The target is a PPOX class F420-dependent oxidoreductase from a Chloroflexota bacterium.

Target sequence: MIAPSRSGEPRGTRKARMIAIPPSARRLLENRAYGHLVTRNPDGSPQMSMLWFDVEGDELLCNTVDGRVKVRNIRRDPRVIVSVQDHDNPLWYLLVHGRVTAMTPEGAQEHIERLGERFTEPGEQELLAQFRGADAPRLLVRIAAERLGGWGPWLAEQGETTE

Starting binder sequence: EKNITLEEAIEILKKYIKDKEEFEHLKKRAEKANKKLEKYGFKLDSRHSEKSAPSLVQLIIELAKFYD

Backbone model:
């Protein structure tokens, strides 16, 4: 389904190129996107965690607490994989081979509160309160997509180069 | 919160795959992939929901492709 990525690109030859988020992938990301973020440990093994995602422009956004393993991994190697299941069709999933372009504390608390409101049901106010009580600062994580895969309508959209 | 096991995620995915042979093939692939990833230090460390379990199975299969 997805070809292995070529992670051995020569150092310093060029910068990674962002791609636009196709319409169907954008709709998936806007519709309560539960997903997994995969970072690379120092020994090359994958570290995986579940996060809430959204999208702004052509970047995926997520939120984490500074000091986590994933944050240290990203500071060392910004290459990540994101997998987001479609909220309505459990067999559709968006796979993103991407690169973190920013991890910033500015705006991060507001962002996690917006995500919490979107992803929690009415009456889950105790869950929302947990996001407000973190001792370590929050980071807003921005991810540029370099290649999309998975299974869903976006596969046809990104293959449409049309000229 | 408890981490989902691969077996639990596969059982949830079973609800959406009607073809029995297709499901058993996917299950076998997922089990093989997870076993490979465990050799490279992977530990399933995600809080789960029923809604994210199908994509977790698929992600495990996709990740294993990078570790030969």
């Amino acid at each position: 389904m997805i070809a292995p990525s070529r992670s051995g690109e020569p150092r310093g030859t060029r910068k990674a190129r962002m791609i636009a988020i196709p319409p169907s992938a954008r709709r998936l990301l806007e519709n309560r996107a539960y997903g997994h973020l995969v970072t690379r440990n120092p020994d090359g093994s994958p570290q995986m965690s579940m996060l809430w995602f959204d999208v702004e422009g052509d970047e995926l956004l997520c939120n984490t607490v500074d000091g986590r393993v994933k944050v240290r991994n990203i500071r060392r190697d910004p290459r990540v994989i994101v997998s987001v299941q479609d909220h309505d069709n459990p067999l559709w999933y968006l796979l993103v081979h991407g690169r973190v372009t920013a991890m910033t504390p500015e705006g991060a608390q507001e962002h996690i509160e917006r995500l919490g409101e979107r992803f929690t049901e009415p009456g889950e106010q105790e869950l929302l309160a947990q996001f407000r009580g973190a001792d370590a600062p929050r980071l807003l994580v921005r991810i540029a997509a370099e290649r999309l895969g998975g299974w869903g309508p976006w596969l046809a959209e990104q293959g449409e180069t049309t000229e | 919160e408890k981490n989902i096991t691969l077996e639990e995620a596969i059982e949830i995915l079973k609800k959406y795959i009607k073809d029995k042979e297709e499901f058993e093939h996917l299950k076998k692939r997922a089990e093989k992939a997870n076993k490979k990833l465990e050799k490279y230090g992977f530990k399933l460390d995600s809080r789960h929901s029923e809604k994210s379990a199908p994509s977790l199975v698929q992600l495990i299969i996709e990740l294993a492709k990078f570790y030969d």

All structures and binding outcomes here are computed, and none has been measured.

What would you expect L to Q at binder position 59, L to Q at 63, F to P at 66 and Y to G at 67 to do to binding? Probably weaken it greatly, with no reliable pose predicted. In the baseline, the best design so far, these residues lie against target H36, V38, P46, M48, S83 and H97. Losing so much nonpolar surface, with a proline entering helix 3, plausibly undoes that fit.

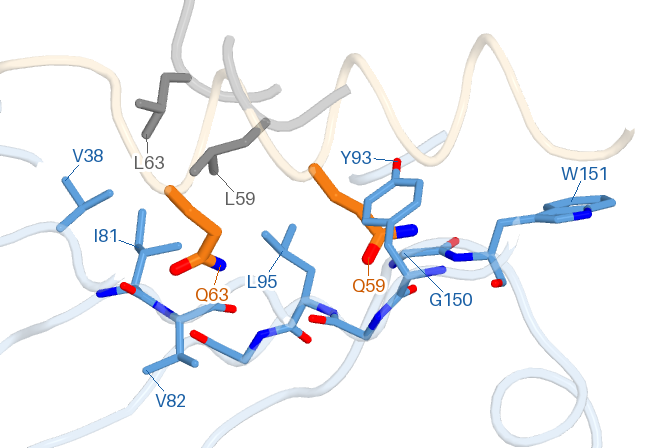
L to Q at 59 and 63, overlaid on the baseline pose near target V38, I81 and L95, with old side chains gray, new ones orange and target residues blue. Only one of the repeated predictions is pictured each time, with dashes for its possible hydrogen bonds; the description keeps to bonds found in a majority of the models.

Does L to I at position 63 reduce predicted affinity? Yes, it does. This helix 3 residue keeps touching target V38 and adds P46, so the contacts do not explain the drop. Isoleucine branches near the backbone and may suit the helix less well.

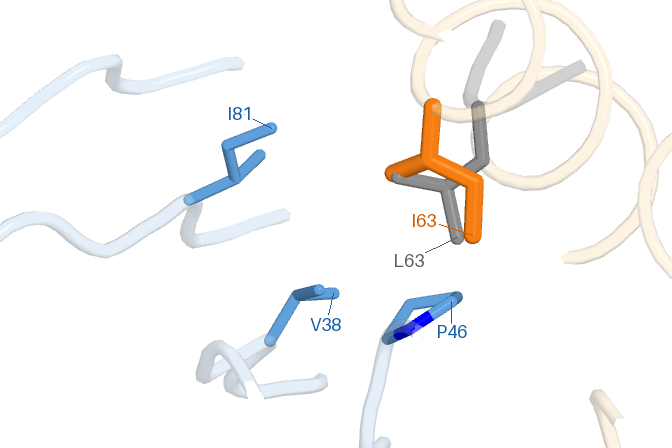
L to I at 63, with target V38, P46 and I81.

Is the variant with L to I at position 44 predicted to bind more strongly? No, more weakly. Either loop residue only grazes target M48. Elsewhere, binder H48 meets target M50 and binder K51 loses its like-charge encounter with target R32, neither of which explains the loss.

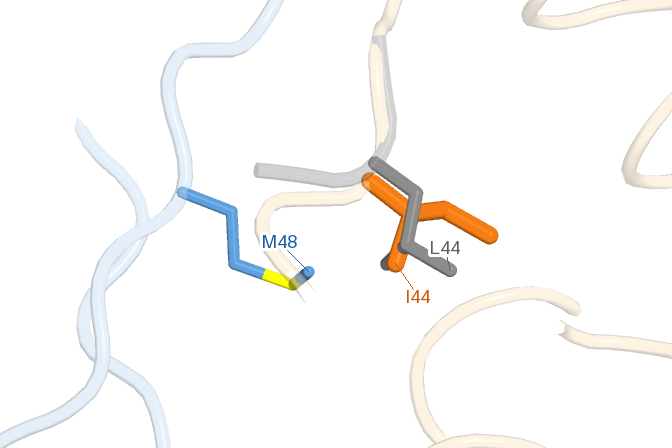
L to I at 44, beside target M48.

What does L to I at position 56 do to modelled affinity? It lowers it. Leucine in helix 3 rests on target H36 and M48, whereas isoleucine keeps only H36, suggesting that shape matters even at equal size.

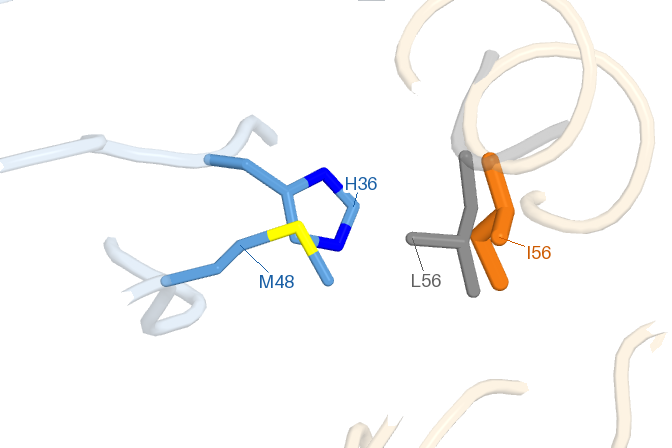
L to I at 56, with target H36 and M48.

What would you expect from G to N at position 41, R to I at 47, P to K at 54 and F to L at 66? Probably much weaker binding. Binder K54 trades proline's packing on target Q85 and P90 for packing on L91 and Y93 and hydrogen bonds to Q85 and L91. Binder I47 settles on target M50, while L66 gives up target H97. With so much gained, the contacts offer no clear cause.

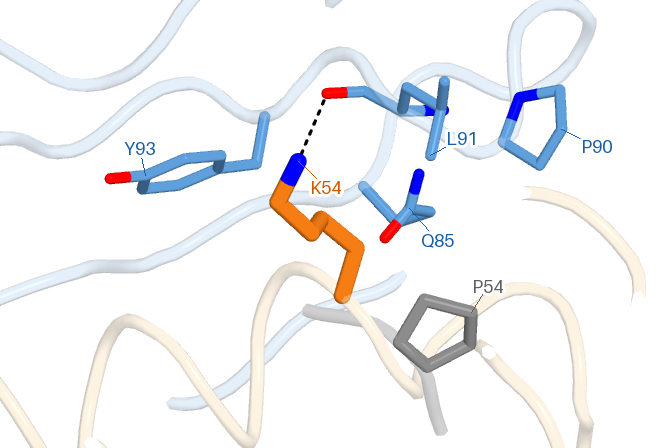
P to K at 54, with target Q85, P90, L91 and Y93.

Do F to W at position 42, S to Q at 52, S to T at 55 and E to Y at 62 reduce predicted affinity? Yes, sharply, and the pose becomes uncertain. In the baseline, binder S55 hydrogen-bonds to target Q85, and binder E62 to target Y93. Every replacement is bulkier, so crowding is plausible.

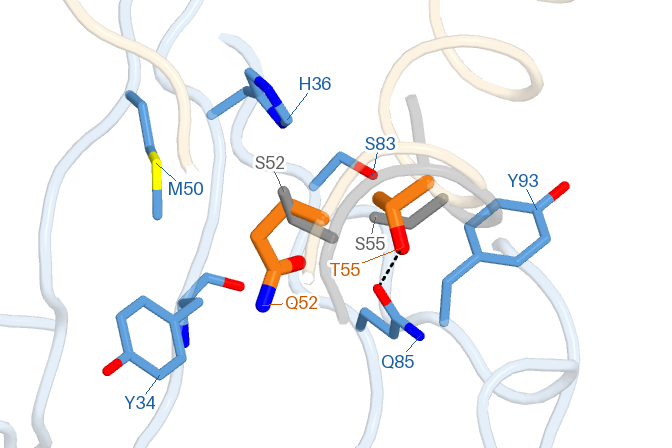
S to T at 55 and S to Q at 52, with target H36, M50, S83 and Q85.

Is the variant with F to L at position 42 predicted to bind more strongly? No, it appears weaker. The loop residue still touches target P46 and M48, and binder S49 and S52 even pick up target Y34. A broad aromatic ring may cover the proline and methionine better than leucine does.

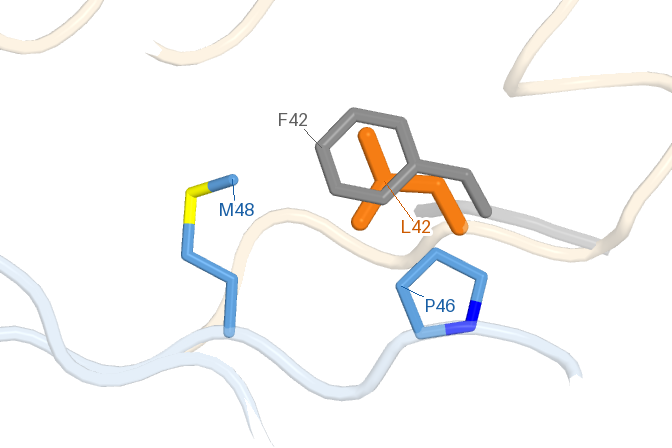
F to L at 42, against target P46 and M48.

What do G to S at position 41, P to K at 54, S to D at 55 and E to K at 62 do to computed affinity? They lower it greatly, leaving no dependable pose. New charges arrive where the binder meets target Q85 and P90, and the charge facing target Y93 and L95 is reversed. Either could be costly.

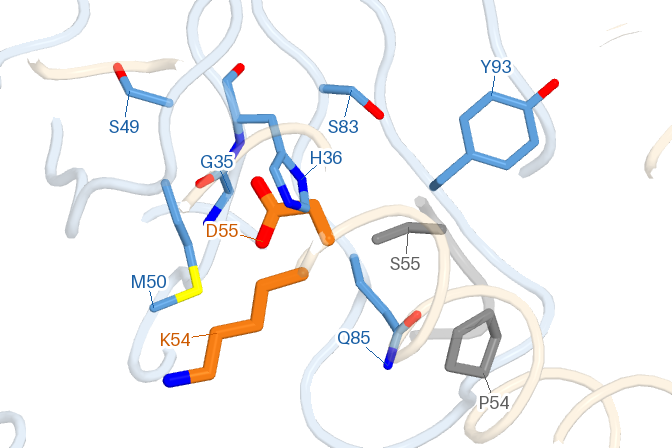
S to D at 55 and P to K at 54, overlaid on the baseline pose near target H36, S83, Q85 and Y93.

What would you expect L to E at position 59 to do to binding? Probably weaken it severely, as this substitution alone leaves the model unable to place the binder reliably. L59 sits against H36, V38, M48 and S83 on the target's strands. A carboxylate there would likely lose water with little compensation.

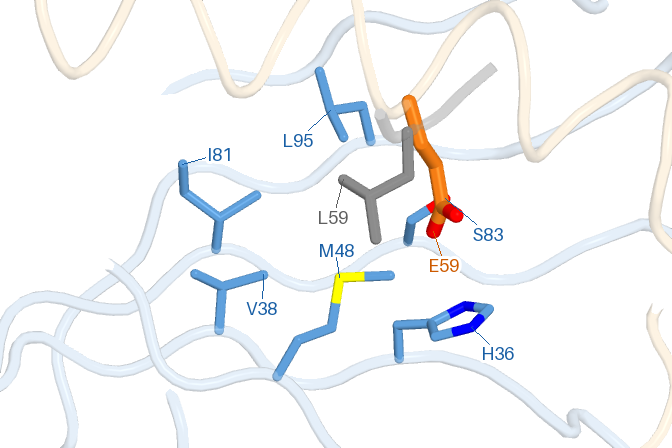
L to E at 59, with target H36, V38, M48 and S83.

Do S to H at position 52, S to K at 55, Q to H at 58 and E to D at 62 reduce modelled affinity? Yes, greatly, and no trustworthy pose emerges. Larger residues replace the binder's serines near target Q85, and the shorter aspartate may fall short of target Y93. The blame cannot be divided.

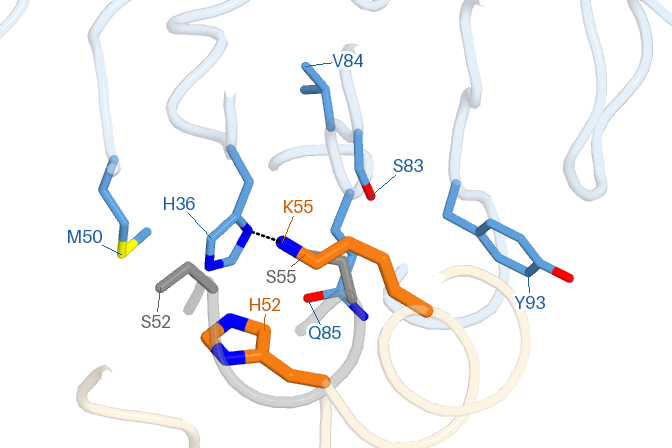
S to K at 55 and S to H at 52, with target H36, M50, S83 and Q85.

Is the variant with A to H at position 53, P to H at 54, Q to I at 58 and E to F at 62 predicted to bind more strongly? No, far more weakly. Both new histidines hydrogen-bond to target Q85, and binder I58 stays on target Y93. Binder F62 spreads over target I81, L95 and H97 but loses glutamate's hydrogen bond to Y93. That polar loss may matter, though the contacts alone do not explain so large a drop.

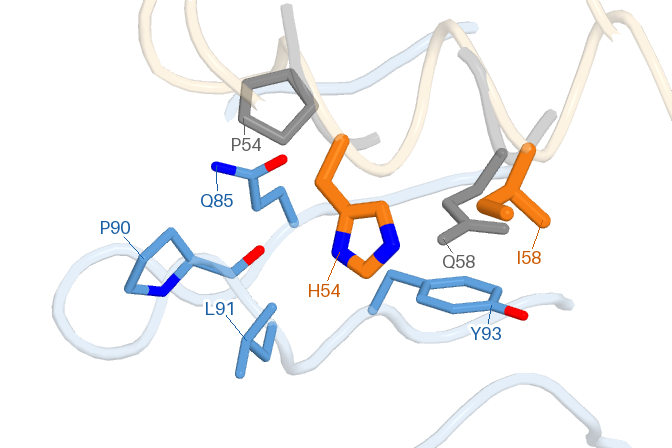
P to H at 54 and Q to I at 58, with target Q85, P90, L91 and Y93.

What do S to T at position 46, L to N at 56, L to M at 59 and K to V at 65 do to predicted affinity? They cut it sharply, with no settled pose. Binder positions 46 and 65 have no steady baseline contact, so suspicion falls on the leucines over target H36 and M48, especially the polar replacement at 56.

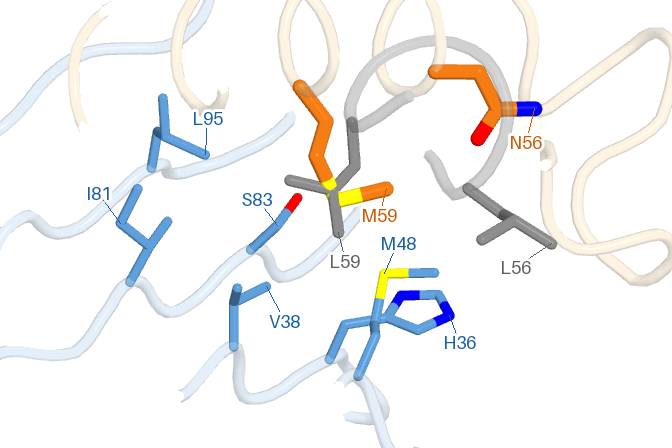
L to M at 59 and L to N at 56, with target H36, V38 and M48.

What would you expect from L to I at position 13, Y to T at 16, F to I at 42 and L to R at 44? Probably much weaker binding, with the placement in doubt. The binder loses the rings of Y16, in helix 1 against target loop residues P90 and L91, and F42, against target P46 and M48. Both patches are nonpolar and may need that cover.

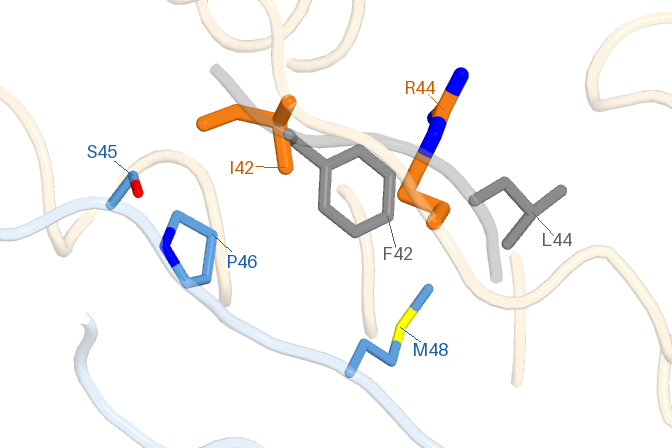
F to I at 42 and L to R at 44, with target S45, P46 and M48.

Do F to Y at position 42, R to Q at 47, L to F at 59 and E to L at 62 reduce computed affinity? Yes, by a wide margin, and the pose is unreliable. A ring at 59 may not fit between target H36, V38 and M48, and leucine at 62 cannot hydrogen-bond to target Y93.

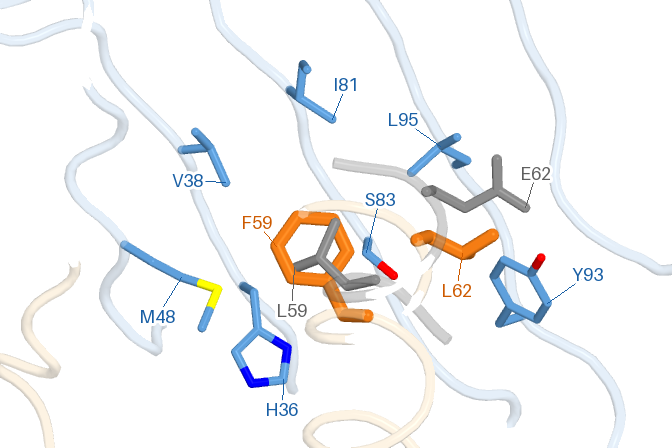
L to F at 59 and E to L at 62, with target H36, V38, M48, Y93 and L95.

Is the variant with L to A at position 44, R to A at 47, A to V at 53 and S to M at 55 predicted to bind more strongly? No, far more weakly, without a credible pose. Of these binder residues, only S55 engages the target firmly in the baseline, at Q85. Methionine adds bulk and removes the hydroxyl, making it a likely but unproven cause.

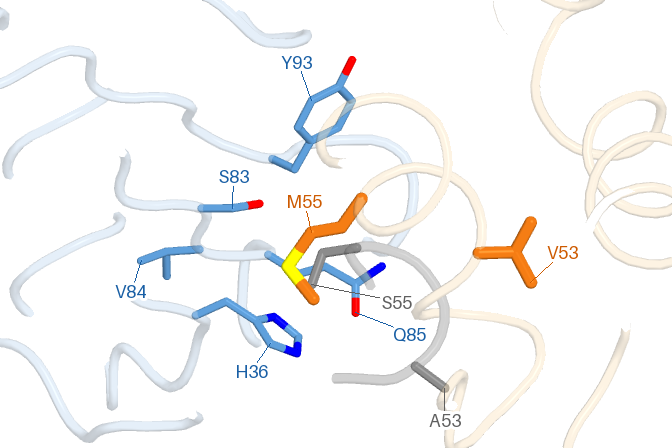
S to M at 55 and A to V at 53, with target H36, S83, V84 and Q85.

What does D to H at position 45 do to predicted affinity? It lowers it. Neither loop residue touches the target steadily, but binder L56 loses target H36, and binder K51 no longer sits near target R32. The effect is probably indirect, perhaps through the loop's shape.

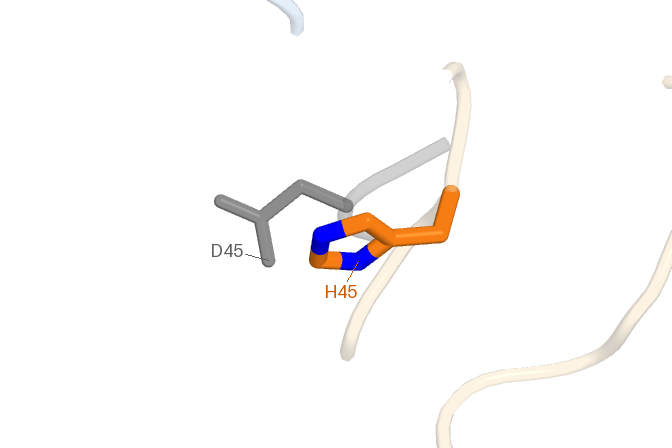
D to H at 45, with the old binder overlaid on the new pose and no target residue close enough to draw.

What would you expect F to E at position 66 to do to binding? Probably strengthen it, and this variant becomes the baseline. Near the end of helix 3, packing on target H97 gives way to a hydrogen bond with it. Binder S46 also bonds to the backbone of target M48, and binder L63 reaches target P46. With target R40 and R147 nearby, this spot plausibly suits an acid better than a nonpolar group.

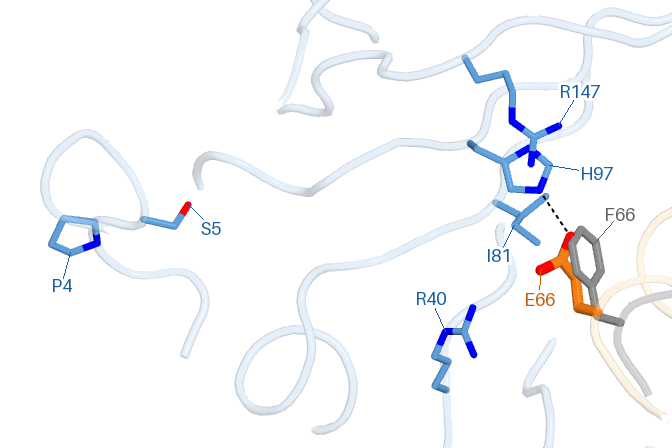
F to E at 66, with target R40, I81, H97 and R147.

Do H to N at position 48, P to I at 54, Q to H at 58 and L to A at 59 reduce predicted affinity? No, they raise it, and all join E66 in the baseline. Binder N48 keeps the hydrogen bond to target H36, and binder H58 stays on target Y93. Binder I54 retains target Q85 and P90 and adds a backbone hydrogen bond to Q85, which proline, lacking an amide hydrogen, cannot donate.

Binder A59 touches only target M48, while binder S55 exchanges its side-chain bond to target Q85 for bonds to H36 and S83. Binder Y16 loses target L91, and binder S46 loses its bond to M48. The small alanine may let helix 3 sit closer, though no substitution here is tested alone.

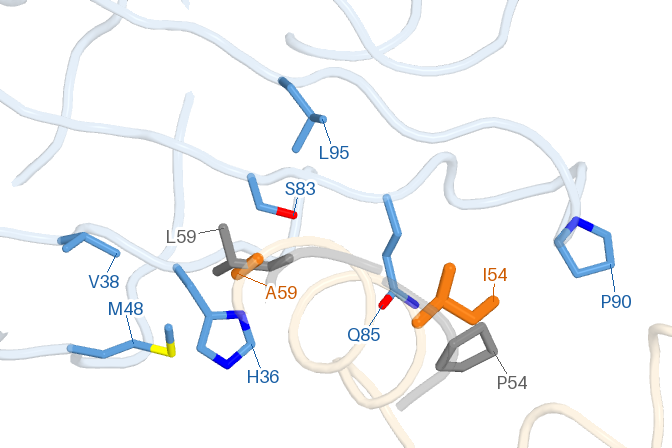
L to A at 59 and P to I at 54, with target H36, V38, M48, Q85 and P90.

Is the variant with N to K at position 3, Y to H at 40, N to H at 48 and I to P at 54 predicted to bind more strongly? No, it appears comparable, so the baseline stands. Binder positions 3 and 40 have little or no target contact, and 48 still bonds to target H36. The binder loses hydrogen bonds from position 54 to target Q85, S55 to target S83 and E62 to target H97, but gains packing on target L91 and recovers the bond from S46 to target M48. Since 48 and 54 revert at no apparent cost, the earlier gain more likely comes from H58, A59 or both.

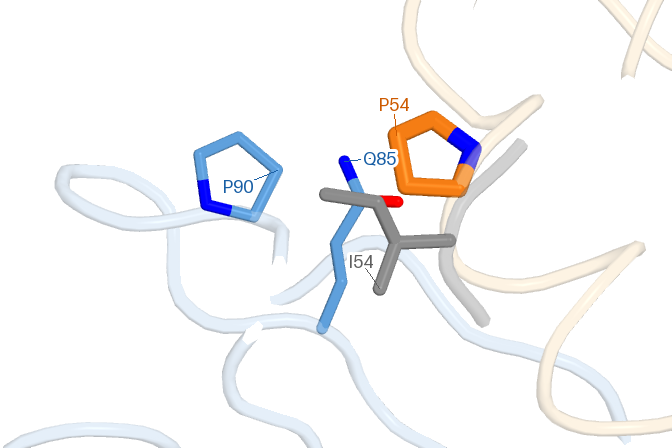
I to P at 54, with target Q85 and P90.

The best design carries N48, I54, H58, A59 and E66. It is predicted to bind far better than the starting design, with a confidently modelled interface.

Final binder sequence: EKNITLEEAIEILKKYIKDKEEFEHLKKRAEKANKKLEKYGFKLDSRNSEKSAISLVHAIIELAKEYD

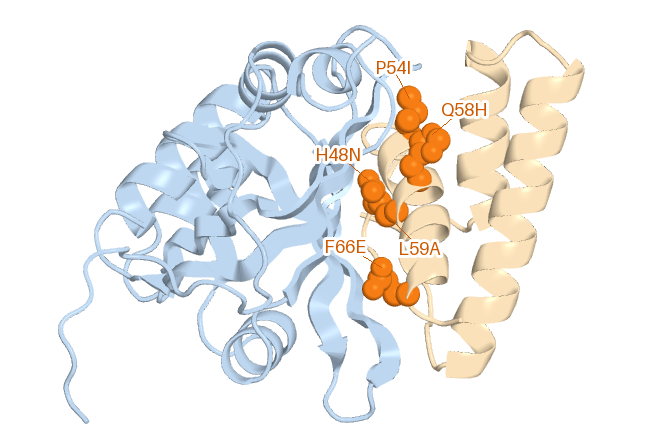
The final complex, with the target pale blue, the binder pale orange and side chains that differ from the start as orange spheres.

The predictions favor a binder that lays helix 3 across the target's strands. At its center, they favor a small hydroxyl at binder position 55, bonding to target H36 and S83 while its backbone holds Q85, and alanine at 59 over target M48, alongside H58 on target Y93. Leucine is preferred to isoleucine at 56, against target H36, and at 63, against target V38 and P46.

Toward the helix's end, they favor acids. In the final model, binder E62 hydrogen-bonds to target H97 and forms a salt bridge with R147, while binder E66 rests on target I81 and H97. Around the edges, the binder keeps aromatic rings, with F42 on target P46 and M48, Y67 on P46 and the G44 backbone, and Y16 on P90. Position 48 appears to accept asparagine or histidine, and 54 isoleucine or proline.

The predictions argue against an acid at 59, leucine at 42, isoleucine at 44 and histidine at 45. Replacing S55 or E62, or putting glutamine, methionine or phenylalanine at 59, also fares badly, though only ever alongside other substitutions. Extra contacts alone are a poor guide to predicted affinity for this target.